# Mutating a minibinder against a Rhodococcus protein

The target is a calcium/calmodulin-dependent protein kinase II association-domain-containing protein from an unclassified Rhodococcus.

Target sequence: MEDQFDTWLDTVAQGDPQAINALYREDAVLLPTLWAGVYNSSEERLAYFTDFVTKKPTGEVDESVPQLLSPTSGSLSGLYTFTMGESGDEVPARFTFVFELEDDGDVVIVDHHSSKLPA

Starting binder sequence: SLADLVSDEEQDYYAKLVIRLIANAKKNDGVIMYEYLEYLALLLNEKSIRRIIKEIKKNPEKYKPEFLEFMEERLKEVKAEQ

All structures and outcomes here are computed rather than measured, reflecting how a structure prediction model rates each mutant's interface.

## D29E and L40F

With D29E in the binder's loop and L40F in helix 2, the modelled interface deteriorates sharply. D29 originally lies near the like-charged target E2, and L40 rests against target P71. The mutant cannot be placed reliably. Glutamate keeps the negative charge and phenylalanine adds bulk, but their effects cannot be separated here. Neither is kept.

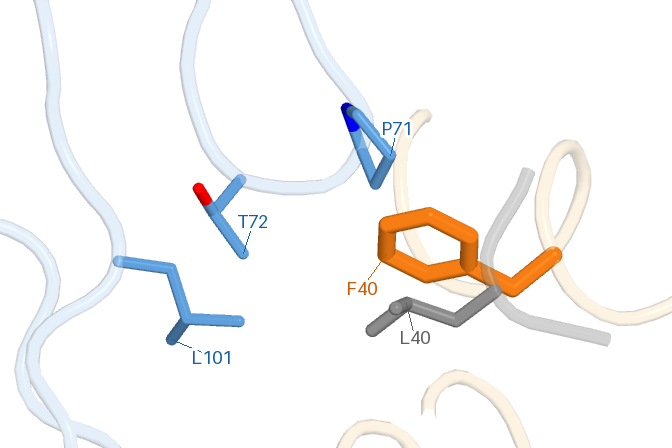
L40F, with the old side chain in gray, the new one in orange, and target P71, T72 and L101 in blue. The close-ups each come from a single predicted structure, whose polar contacts are dashed; only those that persist from model to model count as bonds in the text.

## Y36M

Y36M, in helix 2, comes out far ahead in the prediction. The tyrosine contacts target L68, P71, T72, S73, L101 and V107, and hydrogen bonds to the target backbone at T72, G74 and F99. Methionine retains only the packing against target T72, S73 and L101, while binder I32 gains contact with target P66.

A longer list of contacts therefore need not mean a better fit. The slimmer, flexible methionine may let helix 2 settle more comfortably, with no hydroxyl to bury. This mutant becomes the parent sequence.

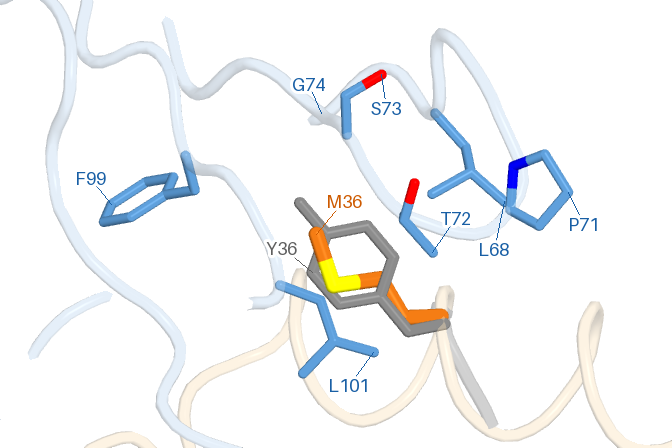
Y36M among target L68, P71, T72, S73, G74, F99 and L101.

## L17F and I32L

Combining L17F in helix 1 with I32L in helix 2 makes the design far less likely to bind, by the model. In the parent sequence, L17 meets target L101 and D103, and I32 meets target P66, G74 and F99. The mutant has no dependable predicted arrangement. Both mutations preserve hydrophobicity, which suggests that size or shape matters at one or both sites. The pair is discarded.

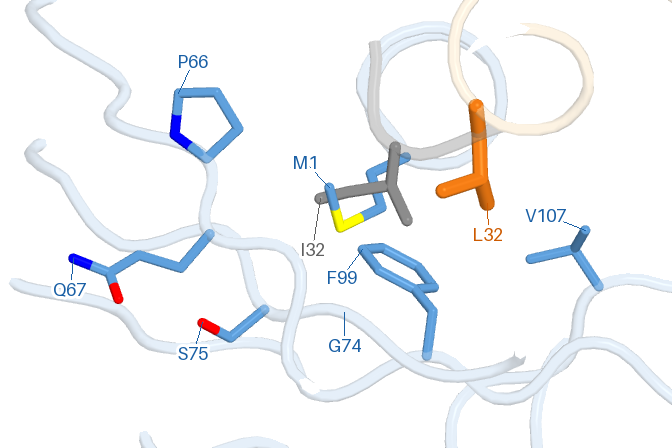
I32L near target P66, G74, S75 and F99.

## L21E and K27H

The helix 1 mutant carrying L21E and K27H greatly underperforms in silico and is dropped. Binder L21 normally touches target L101, while K27 forms a salt bridge with target D106. The new contacts are uncertain because the model cannot dock the mutant confidently. Glutamate would put a charge beside a leucine and near an acidic target loop, and mostly neutral histidine would be a poor salt bridge partner. Either could be costly.

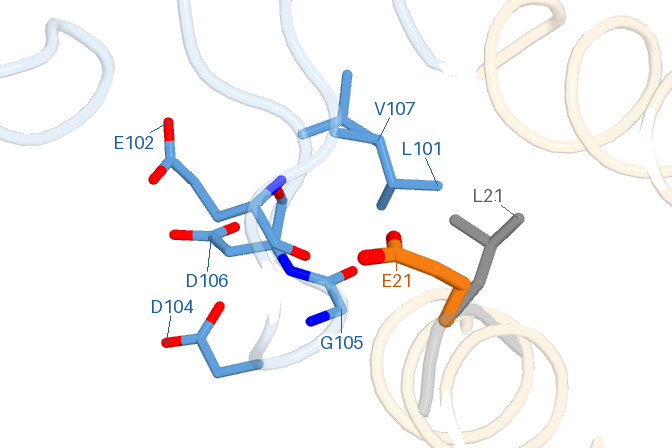
L21E overlaid on the parent sequence's pose, with target L101, D104, D106 and V107.

## D29E

On its own, D29E leaves the modelled interface essentially unchanged, and the parent sequence stays. The loop aspartate only grazes target T7. Glutamate makes a backbone-to-backbone hydrogen bond with target Q4, which does not use its side chain, and binder N24 loses its packing against target G105. This neutral result casts suspicion on L40F in the first mutant, although that design still carried Y36.

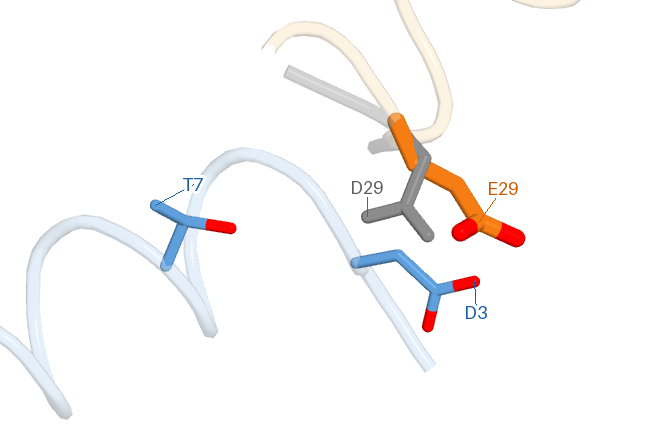
D29E beside target D3 and T7.

## R20H and I32R

Together, R20H and I32R fall far behind in the prediction. R20, in helix 1, hydrogen bonds to the backbone of target D103 and lies against D104, while binder I32 occupies the patch formed by target P66, G74 and F99. No trustworthy complex emerges for the mutant. Histidine may lack the reach and charge needed at position 20, and arginine may be too large and polar at position 32. Neither is retained.

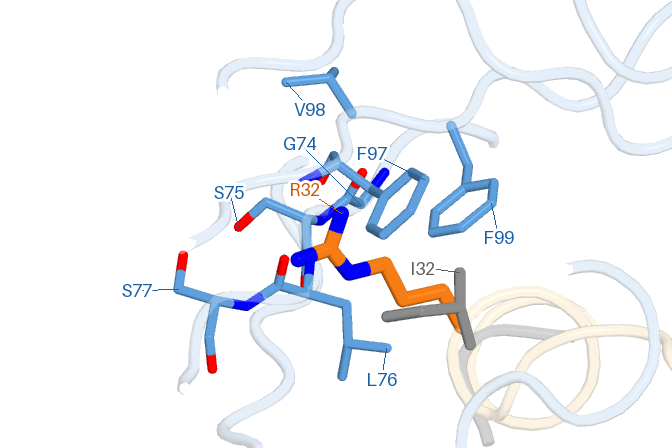
I32R superimposed on the parent sequence's pose, with target G74, S75, L76 and F99.

## I32K and L40K

The modelled interface deteriorates severely with I32K and L40K, so the parent sequence stands. These helix 2 positions supply nonpolar contacts, I32 around target F99 and L40 at target P71. The mutant's placement is unresolved, but covering either lysine would plausibly strip water from its charge without offering an acidic partner.

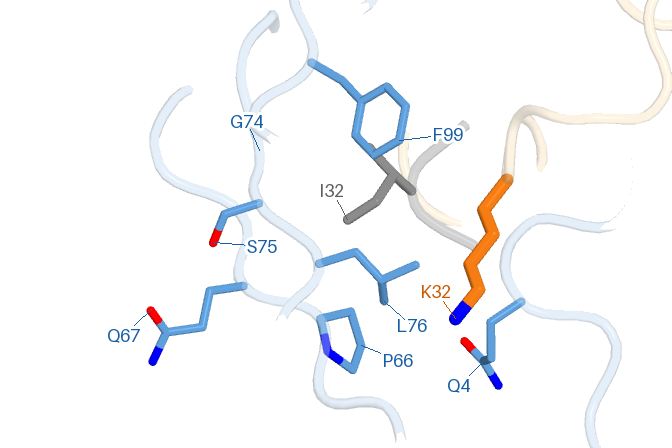
I32K laid over the parent sequence's pose, with target P66, G74, S75 and F99.

## L40H

L40H is less likely to bind, by the model, and is not kept. Like leucine, histidine sits against target P71. Elsewhere, binder N24 gains a hydrogen bond to target D106 and binder M36 reaches target V107, but packing is lost between binder L21 and target L101 and between binder K27 and target D106. A polar ring on helix 2 may thus disturb the seating of helix 1.

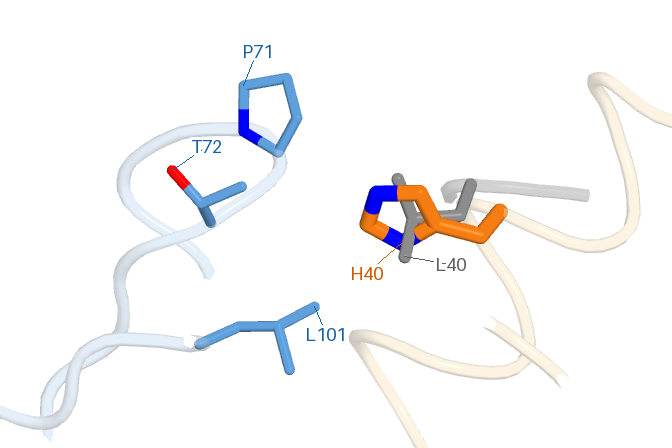
L40H with target P71, T72 and L101.

## D29E and E35L

With D29E and E35L, the modelled interface improves. E29 again makes its backbone hydrogen bond to target Q4. In helix 2, E35 only skims target P66, Q67 and L68, whereas leucine nestles against P66 and L68.

Since D29E alone is neutral in the same background, the gain probably comes from matching a nonpolar side chain to this nonpolar surface, though the mutations could cooperate. Both join Y36M in the parent sequence.

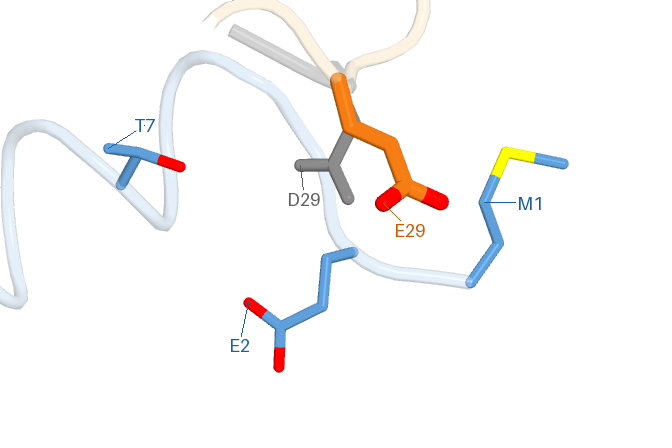
D29E near target M1, E2 and T7.

## R20P and G30D

The mutant with R20P and G30D underperforms by a wide margin in silico and is set aside. Proline touches target D104 and G105 but loses arginine's hydrogen bond to target D103. In the binder's loop, G30 brushes target E2, D3 and Q4, and its replacement brushes target D6 and T7. Binder K27 and I32 also lose some packing. Proline may distort helix 1, while aspartate may restrict the loop or be repelled by nearby acids.

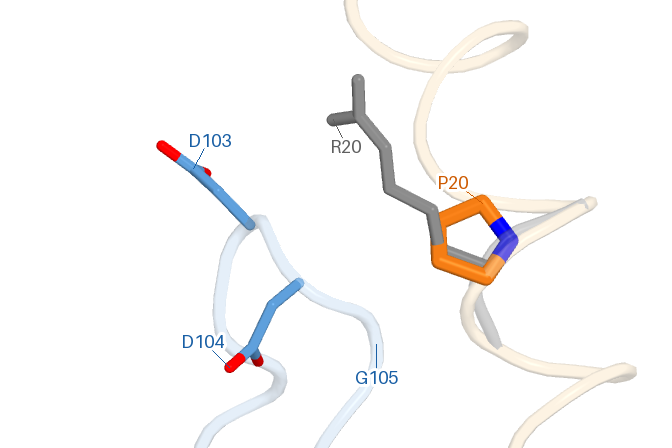
R20P beside target D103, D104 and G105.

## L40H with E29 and L35 present

Applied to the updated parent sequence, L40H again comes out behind in the prediction and is dropped. Contact with target P71 persists, and binder E29, I32 and M33 gain interactions. However, binder L35 no longer lies against target L68, and binder L21 once more loses target L101. That recurring loss suggests that histidine unsettles useful hydrophobic packing beyond its own site.

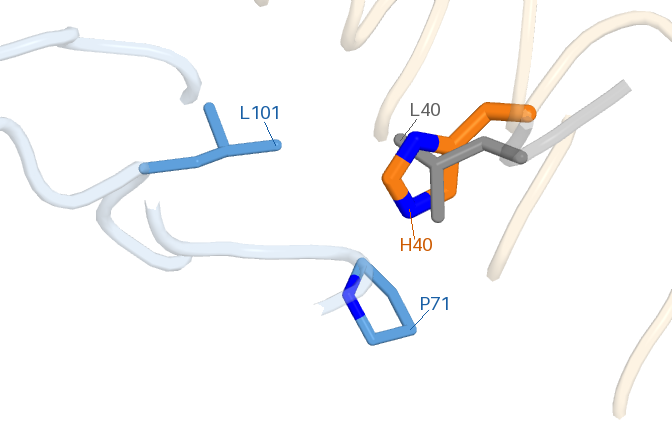
L40H next to target P71 and L101.

## N28Y

N28Y, at the end of helix 1, underperforms in silico. Asparagine hydrogen bonds to the backbone of target G105 and V107. Tyrosine lies against target Q4 and D106 but makes neither bond, and binder K27 loses its salt bridge to target D106. The compact amide appears better suited to this stretch of backbone, and N28 stays.

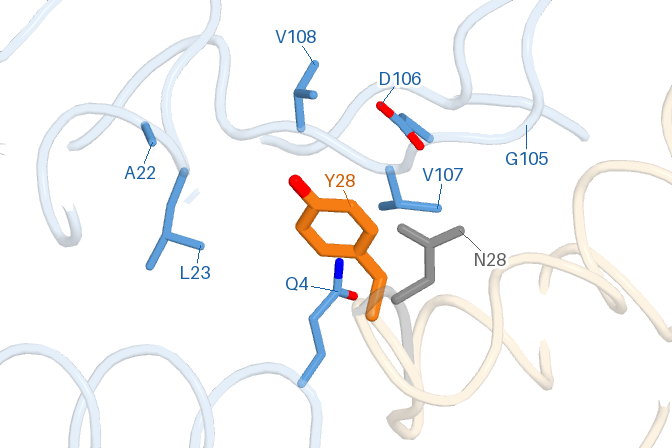
N28Y with target Q4, G105, D106 and V107.

## L17A

L17A leaves the design much less likely to bind, by the model. Leucine extends from helix 1 to target L101 and D103, whereas alanine scarcely reaches L101. New packing between binder R20 and target D103 does not compensate. This single mutation suggests that nonpolar bulk at position 17 is an important support, and leucine is retained.

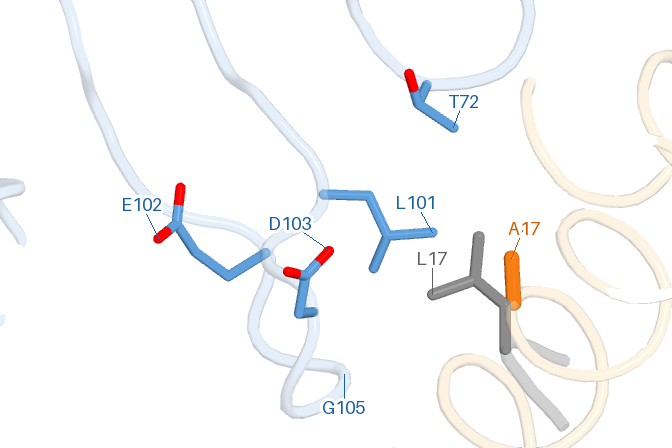
L17A near target T72, L101 and D103.

## L35W

The modelled interface deteriorates with L35W. Tryptophan keeps leucine's contacts with target P66 and L68 and adds Q67, so the contacts do not explain the decline. The large, rigid ring may simply fit less well. The parent sequence keeps L35.

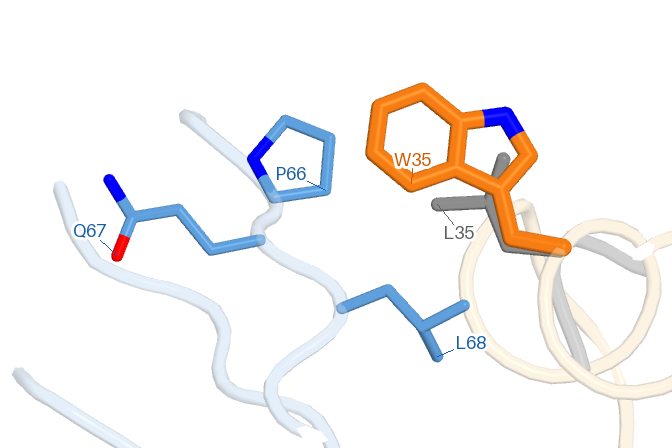
L35W against target P66, Q67 and L68.

## L21F and L43F

Pairing L21F in helix 1 with L43F in helix 2 puts the mutant far behind in the prediction. F21 keeps contact with target L101 and adds V107, but F43 hardly meets target P71, which L43 packs against. Binder Y39 gains target S70, while binder K27 and N28 lose packing with target D106 and binder M36 loses target L101. One or both rings may shift the helices out of position. Neither is carried forward.

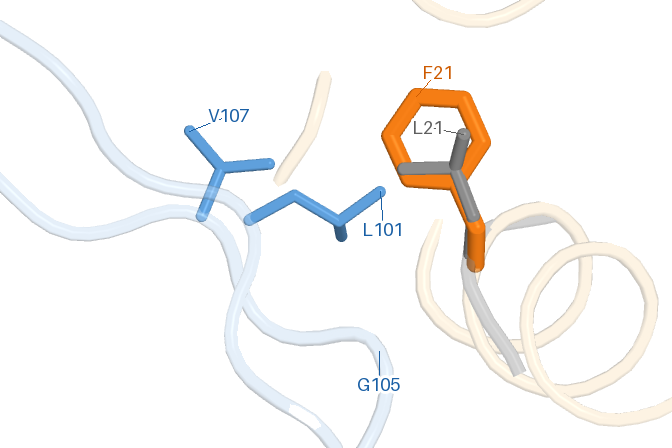
L21F with target L101, G105 and V107.

## R20V and E29D

R20V with E29D strongly underperforms in silico, leaving the parent sequence in place. Valine, like proline, contacts target D104 and G105 without the hydrogen bond to D103. Binder D29 keeps the backbone bond to target Q4 and touches target E2. Because exchanging aspartate and glutamate at position 29 makes little difference in an earlier background, losing arginine is the likelier cause, though R20V is not tested alone.

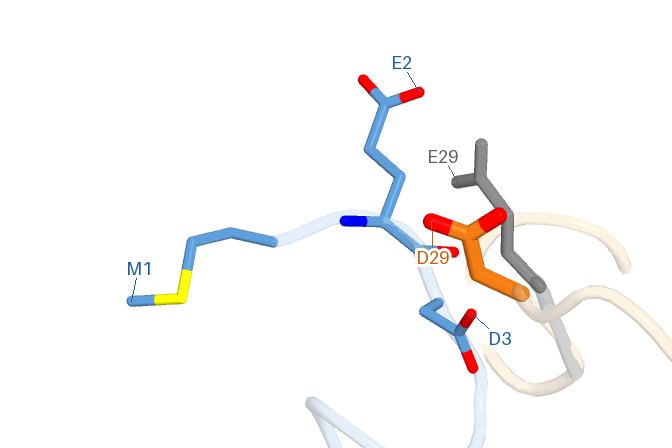
E29D beside target M1, E2 and D3.

## The design with D29E, E35L and Y36M

The best design overall carries D29E, E35L and Y36M. It comes out far ahead of the starting binder in the prediction, and its interface is modelled with confidence.

Final binder sequence: SLADLVSDEEQDYYAKLVIRLIANAKKNEGVIMYLMLEYLALLLNEKSIRRIIKEIKKNPEKYKPEFLEFMEERLKEVKAEQ

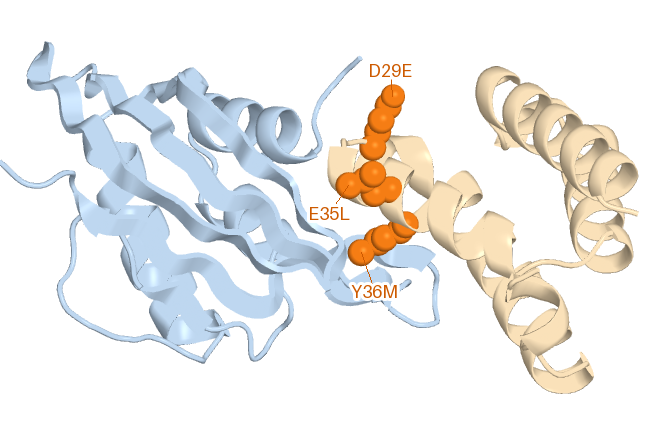
The final complex, with the target in pale blue, the binder in pale orange, and the side chains changed from the start as orange spheres.

## What the predictions favor

Along helix 2, the predictions favor medium-sized nonpolar side chains: M36 against target T72, S73 and L101, L35 against target P66 and L68, and L40 against target P71. Binder Y39 and L43 also cover that proline. I32 fits against target P66, G74 and F99, and every mutant replacing it fares far worse, though each carries a second mutation.

Helix 1 pairs hydrophobic packing with polar recognition. L17 and L21 cover target L101, while R20, N24 and N28 hydrogen bond to the target backbone between D103 and V107, and binder K27 offers a positive charge to target D106. Loop position 29 appears to accept either acidic residue.

Single mutations argue against aromatic rings at binder positions 28, 35, 36 and 40, and against shrinking L17 to alanine. Less directly, the double mutants warn against adding charge or bulk at hydrophobic contacts and against giving up R20. Predicted binding to this target benefits more from side chains of suitable size and polarity than from extra contacts.